# Substitutions in a minibinder against an Fe-S metabolism associated protein

The target is an Fe-S metabolism associated domain-containing protein from Gammaproteobacteria.

Target sequence: MTGLTLLMVDTDQTLQQIKQQQLPILIQTTDWQSKYRILMQLGKGVPAFTTDLQRDEFLIAGCDSKAWLLHEYHQQSGRHYWAFDSEARIIKGLVLLALCQLNGLTNTELVQINFSQLFALPGVQQNLSPSRQNGLHAVLKKLSQQAGLPG

Starting binder: MTAEELLMRIKEKHGKPEQFEFLLEYVLESEPEEREEIGKELISELFEPGTPEDRLARALLKAILQ

All structures here are computer models, and the effects on binding are predicted from them rather than measured.

## Mutant 1

Glu29Gln, in binder helix 2, is predicted to improve binding. A salt bridge to target Arg37 becomes a neutral hydrogen bond, an exchange that does not obviously explain the gain. This mutant becomes the template, the best design so far and the basis for comparison.

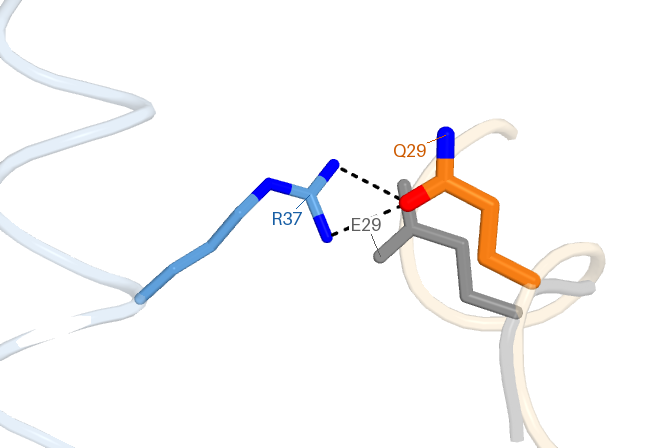
Glu29Gln beside target Arg37, with the old side chain gray, the new one orange and the target blue. Throughout, dashed lines are the polar contacts of just the one model drawn; the description keeps to bonds found in a majority of the models.

## Mutant 2

With Tyr26Arg in helix 2, predicted binding is weaker. The tyrosine rests against target Arg37, whereas arginine brings a positive charge close to it, probably causing repulsion. The template keeps Tyr26.

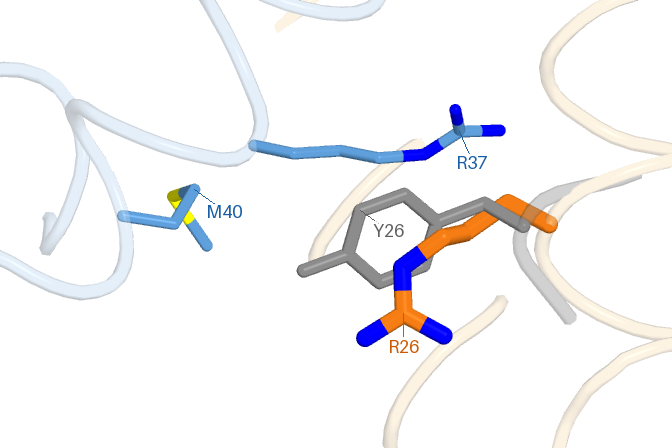
Tyr26Arg with target Arg37 and Met40.

## Mutant 3

Glu45Asp, in helix 3, is predicted to improve binding greatly. Both acids touch target Ile90, form a salt bridge with Arg132 and share a backbone hydrogen bond with Ser129. Aspartate also lies against target Tyr36 and hydrogen-bonds to it. Binder Tyr26 now meets Tyr36 too, while binder Ser44 loses its hydrogen bond to Arg132. The shorter acid seems to allow a closer fit around Tyr36, and Asp45 joins the template.

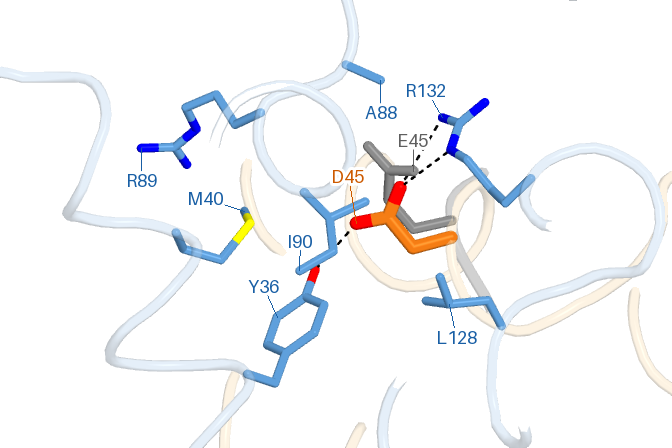
Glu45Asp among target residues including Tyr36, Ile90 and Arg132.

## Mutant 4

Leu46Ser, in helix 3, makes predicted binding much weaker. Leucine contacts target Trp32 and Asn127; with serine, the binder cannot be placed reliably. The small polar side chain presumably fails to cover the tryptophan ring, and Leu46 stays.

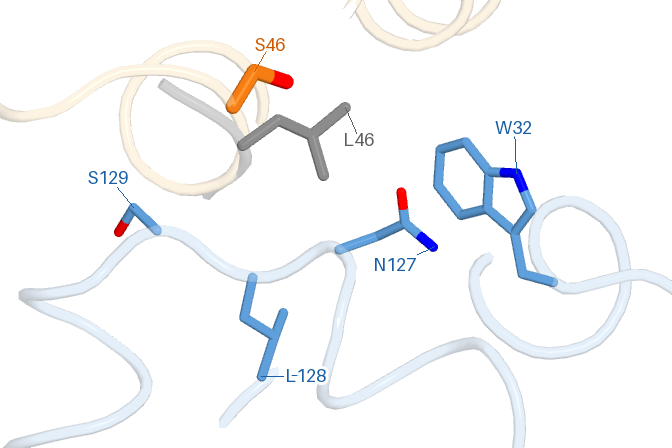
Leu46Ser near target Trp32, Asn127, Leu128 and Ser129.

## Mutant 5

Lys11Phe in helix 1 and Gln29Glu in helix 2 together leave predicted binding about the same. Neither residue at position 11 makes lasting contact with the target, while Glu29 restores the salt bridge to target Arg37. Binder Gln19 shifts its hydrogen bond with target Asn127 to that residue's backbone. Neither substitution is kept.

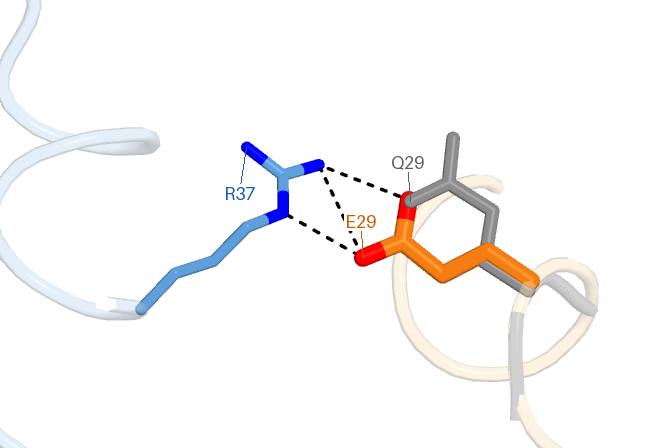
Gln29Glu beside target Arg37.

## Mutant 6

Phe22Asp, in helix 2, is predicted to impair binding. The ring spans target Trp32, Gln33, Tyr36 and Arg37, but aspartate offers only a backbone hydrogen bond to Gln33. Binder Glu18 and Gln19 also lose their respective hydrogen bonds to target Trp32 and Asn127. This patch appears to need a broad nonpolar face, and Phe22 remains.

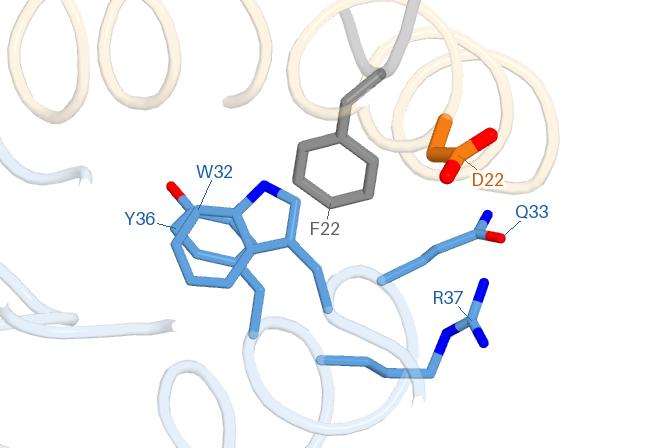
Phe22Asp with target Trp32, Gln33, Tyr36 and Arg37.

## Mutant 7

When Gln29Glu is paired with Leu56Ala in helix 4, predicted binding is stronger. The hydrogen bond to target Arg37 again becomes a salt bridge, and position 56 has no consistent target contact before or after. The contacts do not explain the gain: Glu29 shows no advantage in mutants 1 and 5, and an indirect effect of Ala56 is plausible but not tested alone. Both substitutions enter the template.

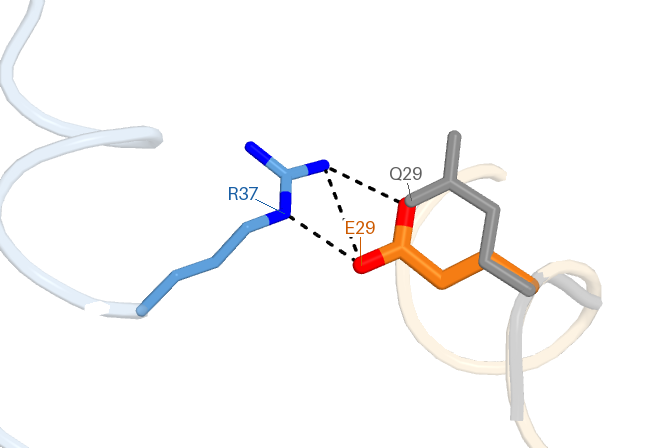
Gln29Glu next to target Arg37.

## Mutant 8

Glu18Ile in helix 2, combined with Glu41Ala in helix 3, is predicted to impair binding severely. In the template, Glu18 hydrogen-bonds to target Trp32, while Glu41 lies against target Met40 and Arg89 and pairs with the latter's charge. The mutant has no dependable bound model. Nonpolar side chains cannot supply those polar links, though either loss could be responsible. Both glutamates stay.

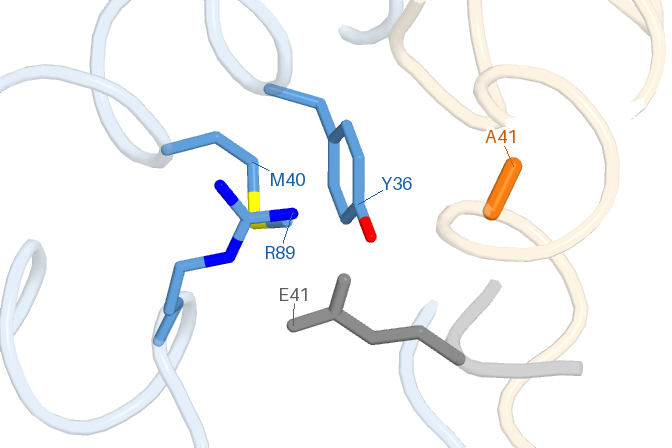
Glu41Ala laid onto the template's pose, near target Tyr36, Met40 and Arg89.

## Mutant 9

Tyr26Phe, in helix 2, has little effect on predicted binding. Either ring sits against target Tyr36 and Arg37, suggesting that the aromatic surface matters more than the hydroxyl. The template is unchanged.

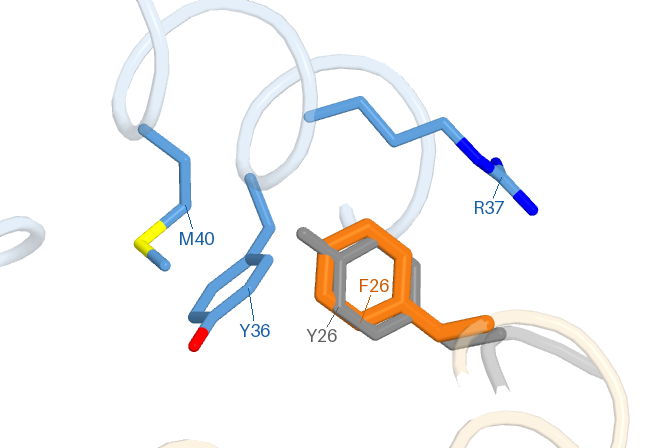
Tyr26Phe with target Tyr36, Arg37 and Met40.

## Mutant 10

With Glu29Tyr in helix 2, predicted binding holds roughly steady. The salt bridge to target Arg37 gives way to a glancing contact, and binder Glu25 loses its bridge there too. Binder Ser44 regains a hydrogen bond to target Arg132, which may compensate. The template retains Glu29.

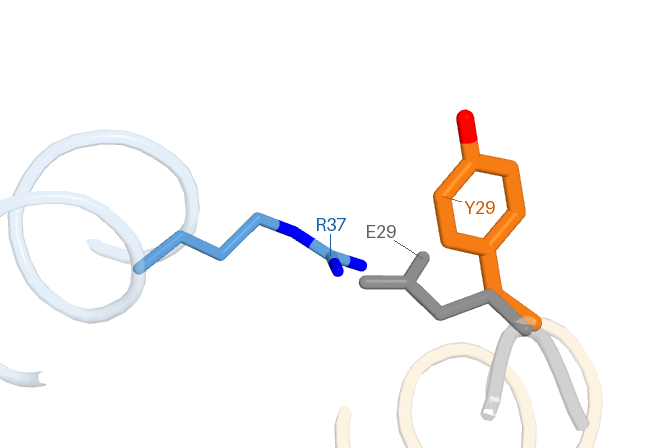
Glu29Tyr beside target Arg37.

## Mutant 11

Glu25Asp in helix 2 and Leu46Asp in helix 3 give far weaker predicted binding. The original residues provide a salt bridge to target Arg37 and nonpolar contact with target Trp32, respectively; the mutant finds no convincing placement. A charge beside the tryptophan is a likely cost, consistent with mutant 4, but the shorter acid at 25 may contribute. Neither is carried forward.

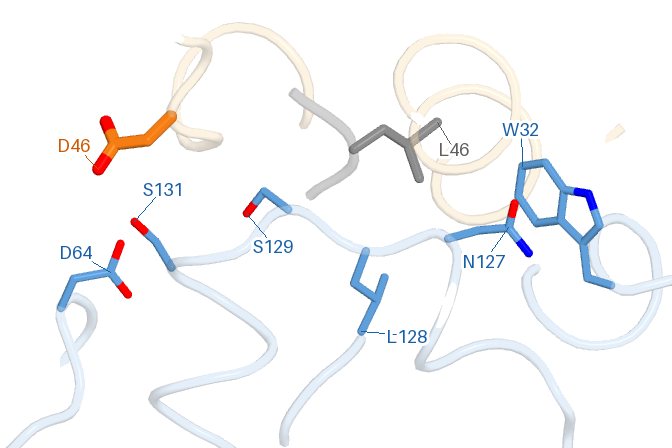
Leu46Asp laid onto the template's pose, with target residues including Trp32, Asp64 and Asn127.

## Mutant 12

Gln19Asn, in helix 2, leaves predicted binding essentially unchanged. The shorter amide still touches target Trp32 but loses the hydrogen bond to target Asn127, which therefore seems dispensable. Gln19 stays.

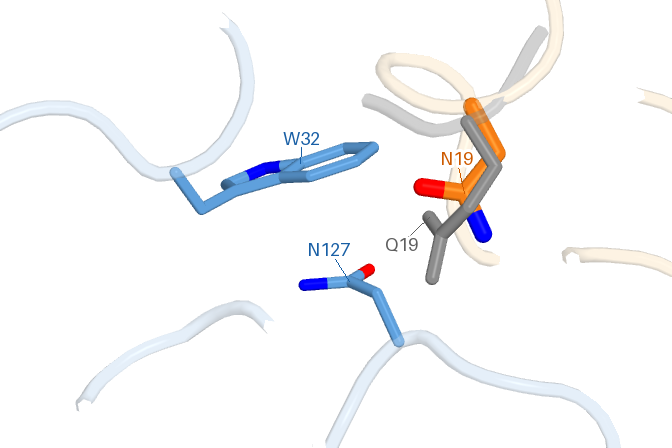
Gln19Asn with target Trp32 and Asn127.

## Mutant 13

Asp45Val, in helix 3, is predicted to impair binding sharply. Valine sustains none of aspartate's contacts with target Tyr36, Ile90, Ser129 and Arg132. The binder shifts, its Tyr26 and Leu42 leaving target Tyr36 and its Glu25 losing the bridge to target Arg37. Asp45 appears to anchor the wider interface and is retained.

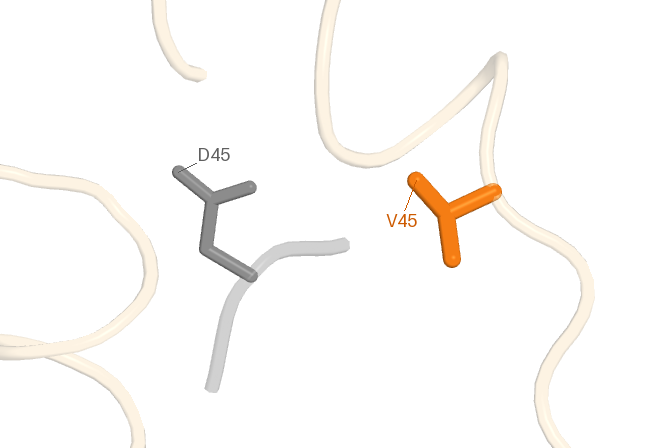
Asp45Val with the old binder laid onto the new pose and no target residue close enough to draw.

## Mutant 14

After Glu41Lys in helix 3, predicted binding is much weaker. Glutamate touches target Met40 and forms a salt bridge with target Arg89, whereas the lysine mutant's position on the target is uncertain. Replacing attraction to Arg89 with repulsion is the likely cause. The template keeps Glu41.

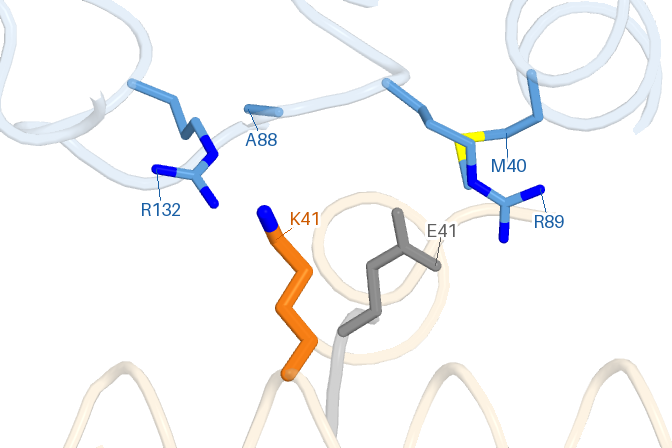
Glu41Lys laid onto the template's pose, near target Met40, Ala88, Arg89 and Arg132.

## Mutant 15

Phe47Tyr, in the loop after helix 3, makes no appreciable difference to predicted binding. Both rings only graze target Ser129, so the hydroxyl probably has little to engage. Binder Gln19 gains a hydrogen bond to the backbone of target Asn127, while binder Glu18 loses its bond to target Trp32. Phe47 remains.

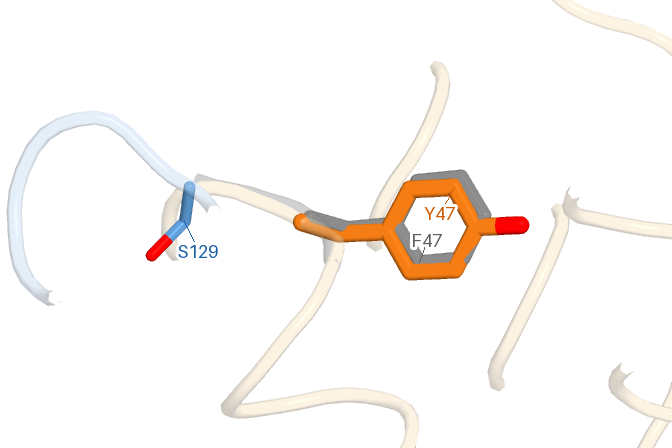
Phe47Tyr beside target Ser129.

## Mutant 16

Together, Glu18Asp in helix 2 and Asp45Pro in helix 3 are predicted to impair binding greatly. Asp18 loses the hydrogen bond to target Trp32, merely brushing it and Gln33. Pro45 still touches target Ile90 and Arg132 and keeps the backbone bond to Ser129, but lacks the salt bridge and the links to Tyr36.

Binder Tyr26 trades target Tyr36 for contact with target Met40 and a hydrogen bond to target Gln41, and binder Ser44 bonds to target Arg132. Losing the carboxylate at 45 plausibly outweighs these additions, although the substitutions are not separated. The template stands.

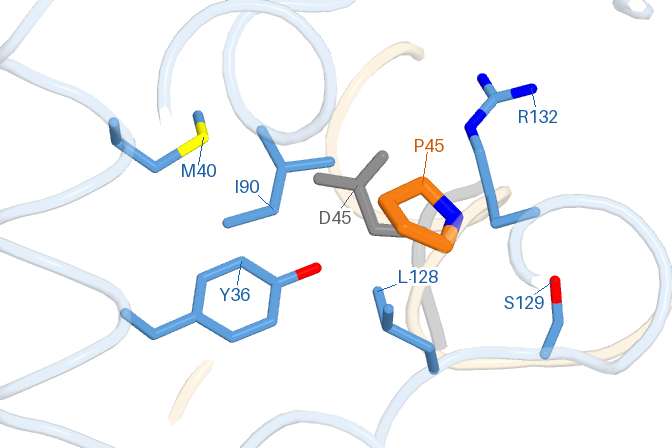
Asp45Pro among target residues including Tyr36, Ile90, Ser129 and Arg132.

## Mutant 17

With Leu24Ser in helix 2 and Ser44Glu in helix 3, predicted binding is far weaker. In the template, Leu24 has no persistent target contact and Ser44 only skims target Ser129 and Arg132, yet the mutant yields no trustworthy complex. The contacts leave this unexplained; serine might loosen the binder's fold, or glutamate might crowd the interface. Neither is kept.

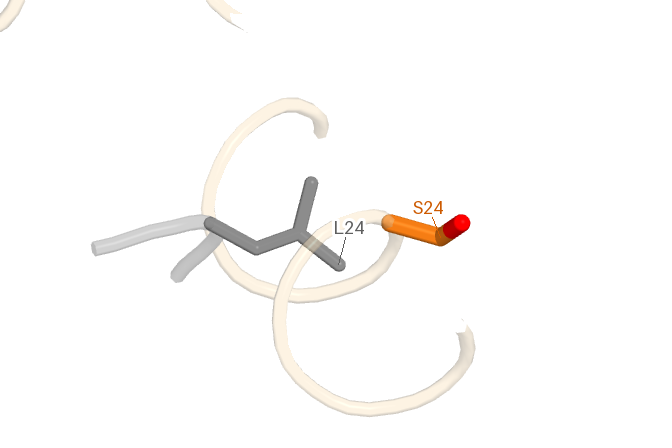
Leu24Ser laid onto the template's pose, with no target residue close enough to draw.

## The best design

Mutant 7 ranks highest, with a confidently modelled interface and much stronger predicted binding than the start. Because position 29 returns to glutamate, its net substitutions are Glu45Asp and Leu56Ala.

Final binder: MTAEELLMRIKEKHGKPEQFEFLLEYVLESEPEEREEIGKELISDLFEPGTPEDRAARALLKAILQ

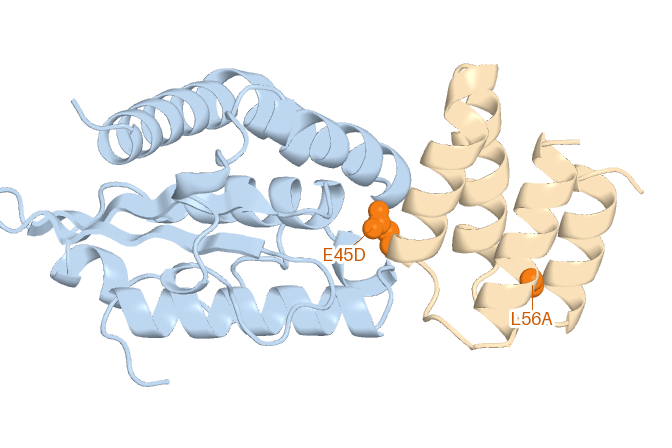
The final complex, with the target pale blue, the binder pale orange and side chains that differ from the start as orange spheres.

## What the predictions favor

Binder helices 2 and 3 carry most of the interface. On helix 3, the predictions favor aspartate at 45, where it engages both target Tyr36 and Arg132; glutamate and valine fare far worse. They also favor glutamate at 41, facing target Arg89, and nonpolar leucine at 46, against target Trp32.

On helix 2, aromatic rings are favored: phenylalanine at 22 across the target patch from Trp32 to Arg37, and tyrosine or phenylalanine at 26. Binder Leu42 meets target Tyr36, and binder Glu48 meets target Pro130 and Ser131, but neither is varied. The binder's Glu18 and Glu25 change only alongside other residues, so their importance is uncertain. Binder positions 19, 29 and 47 tolerate the alternatives tried.

The predictions argue against positive charge at binder positions 26 and 41, opposite target arginines, against small polar residues at 22 and 46, and against removing the acid at 45.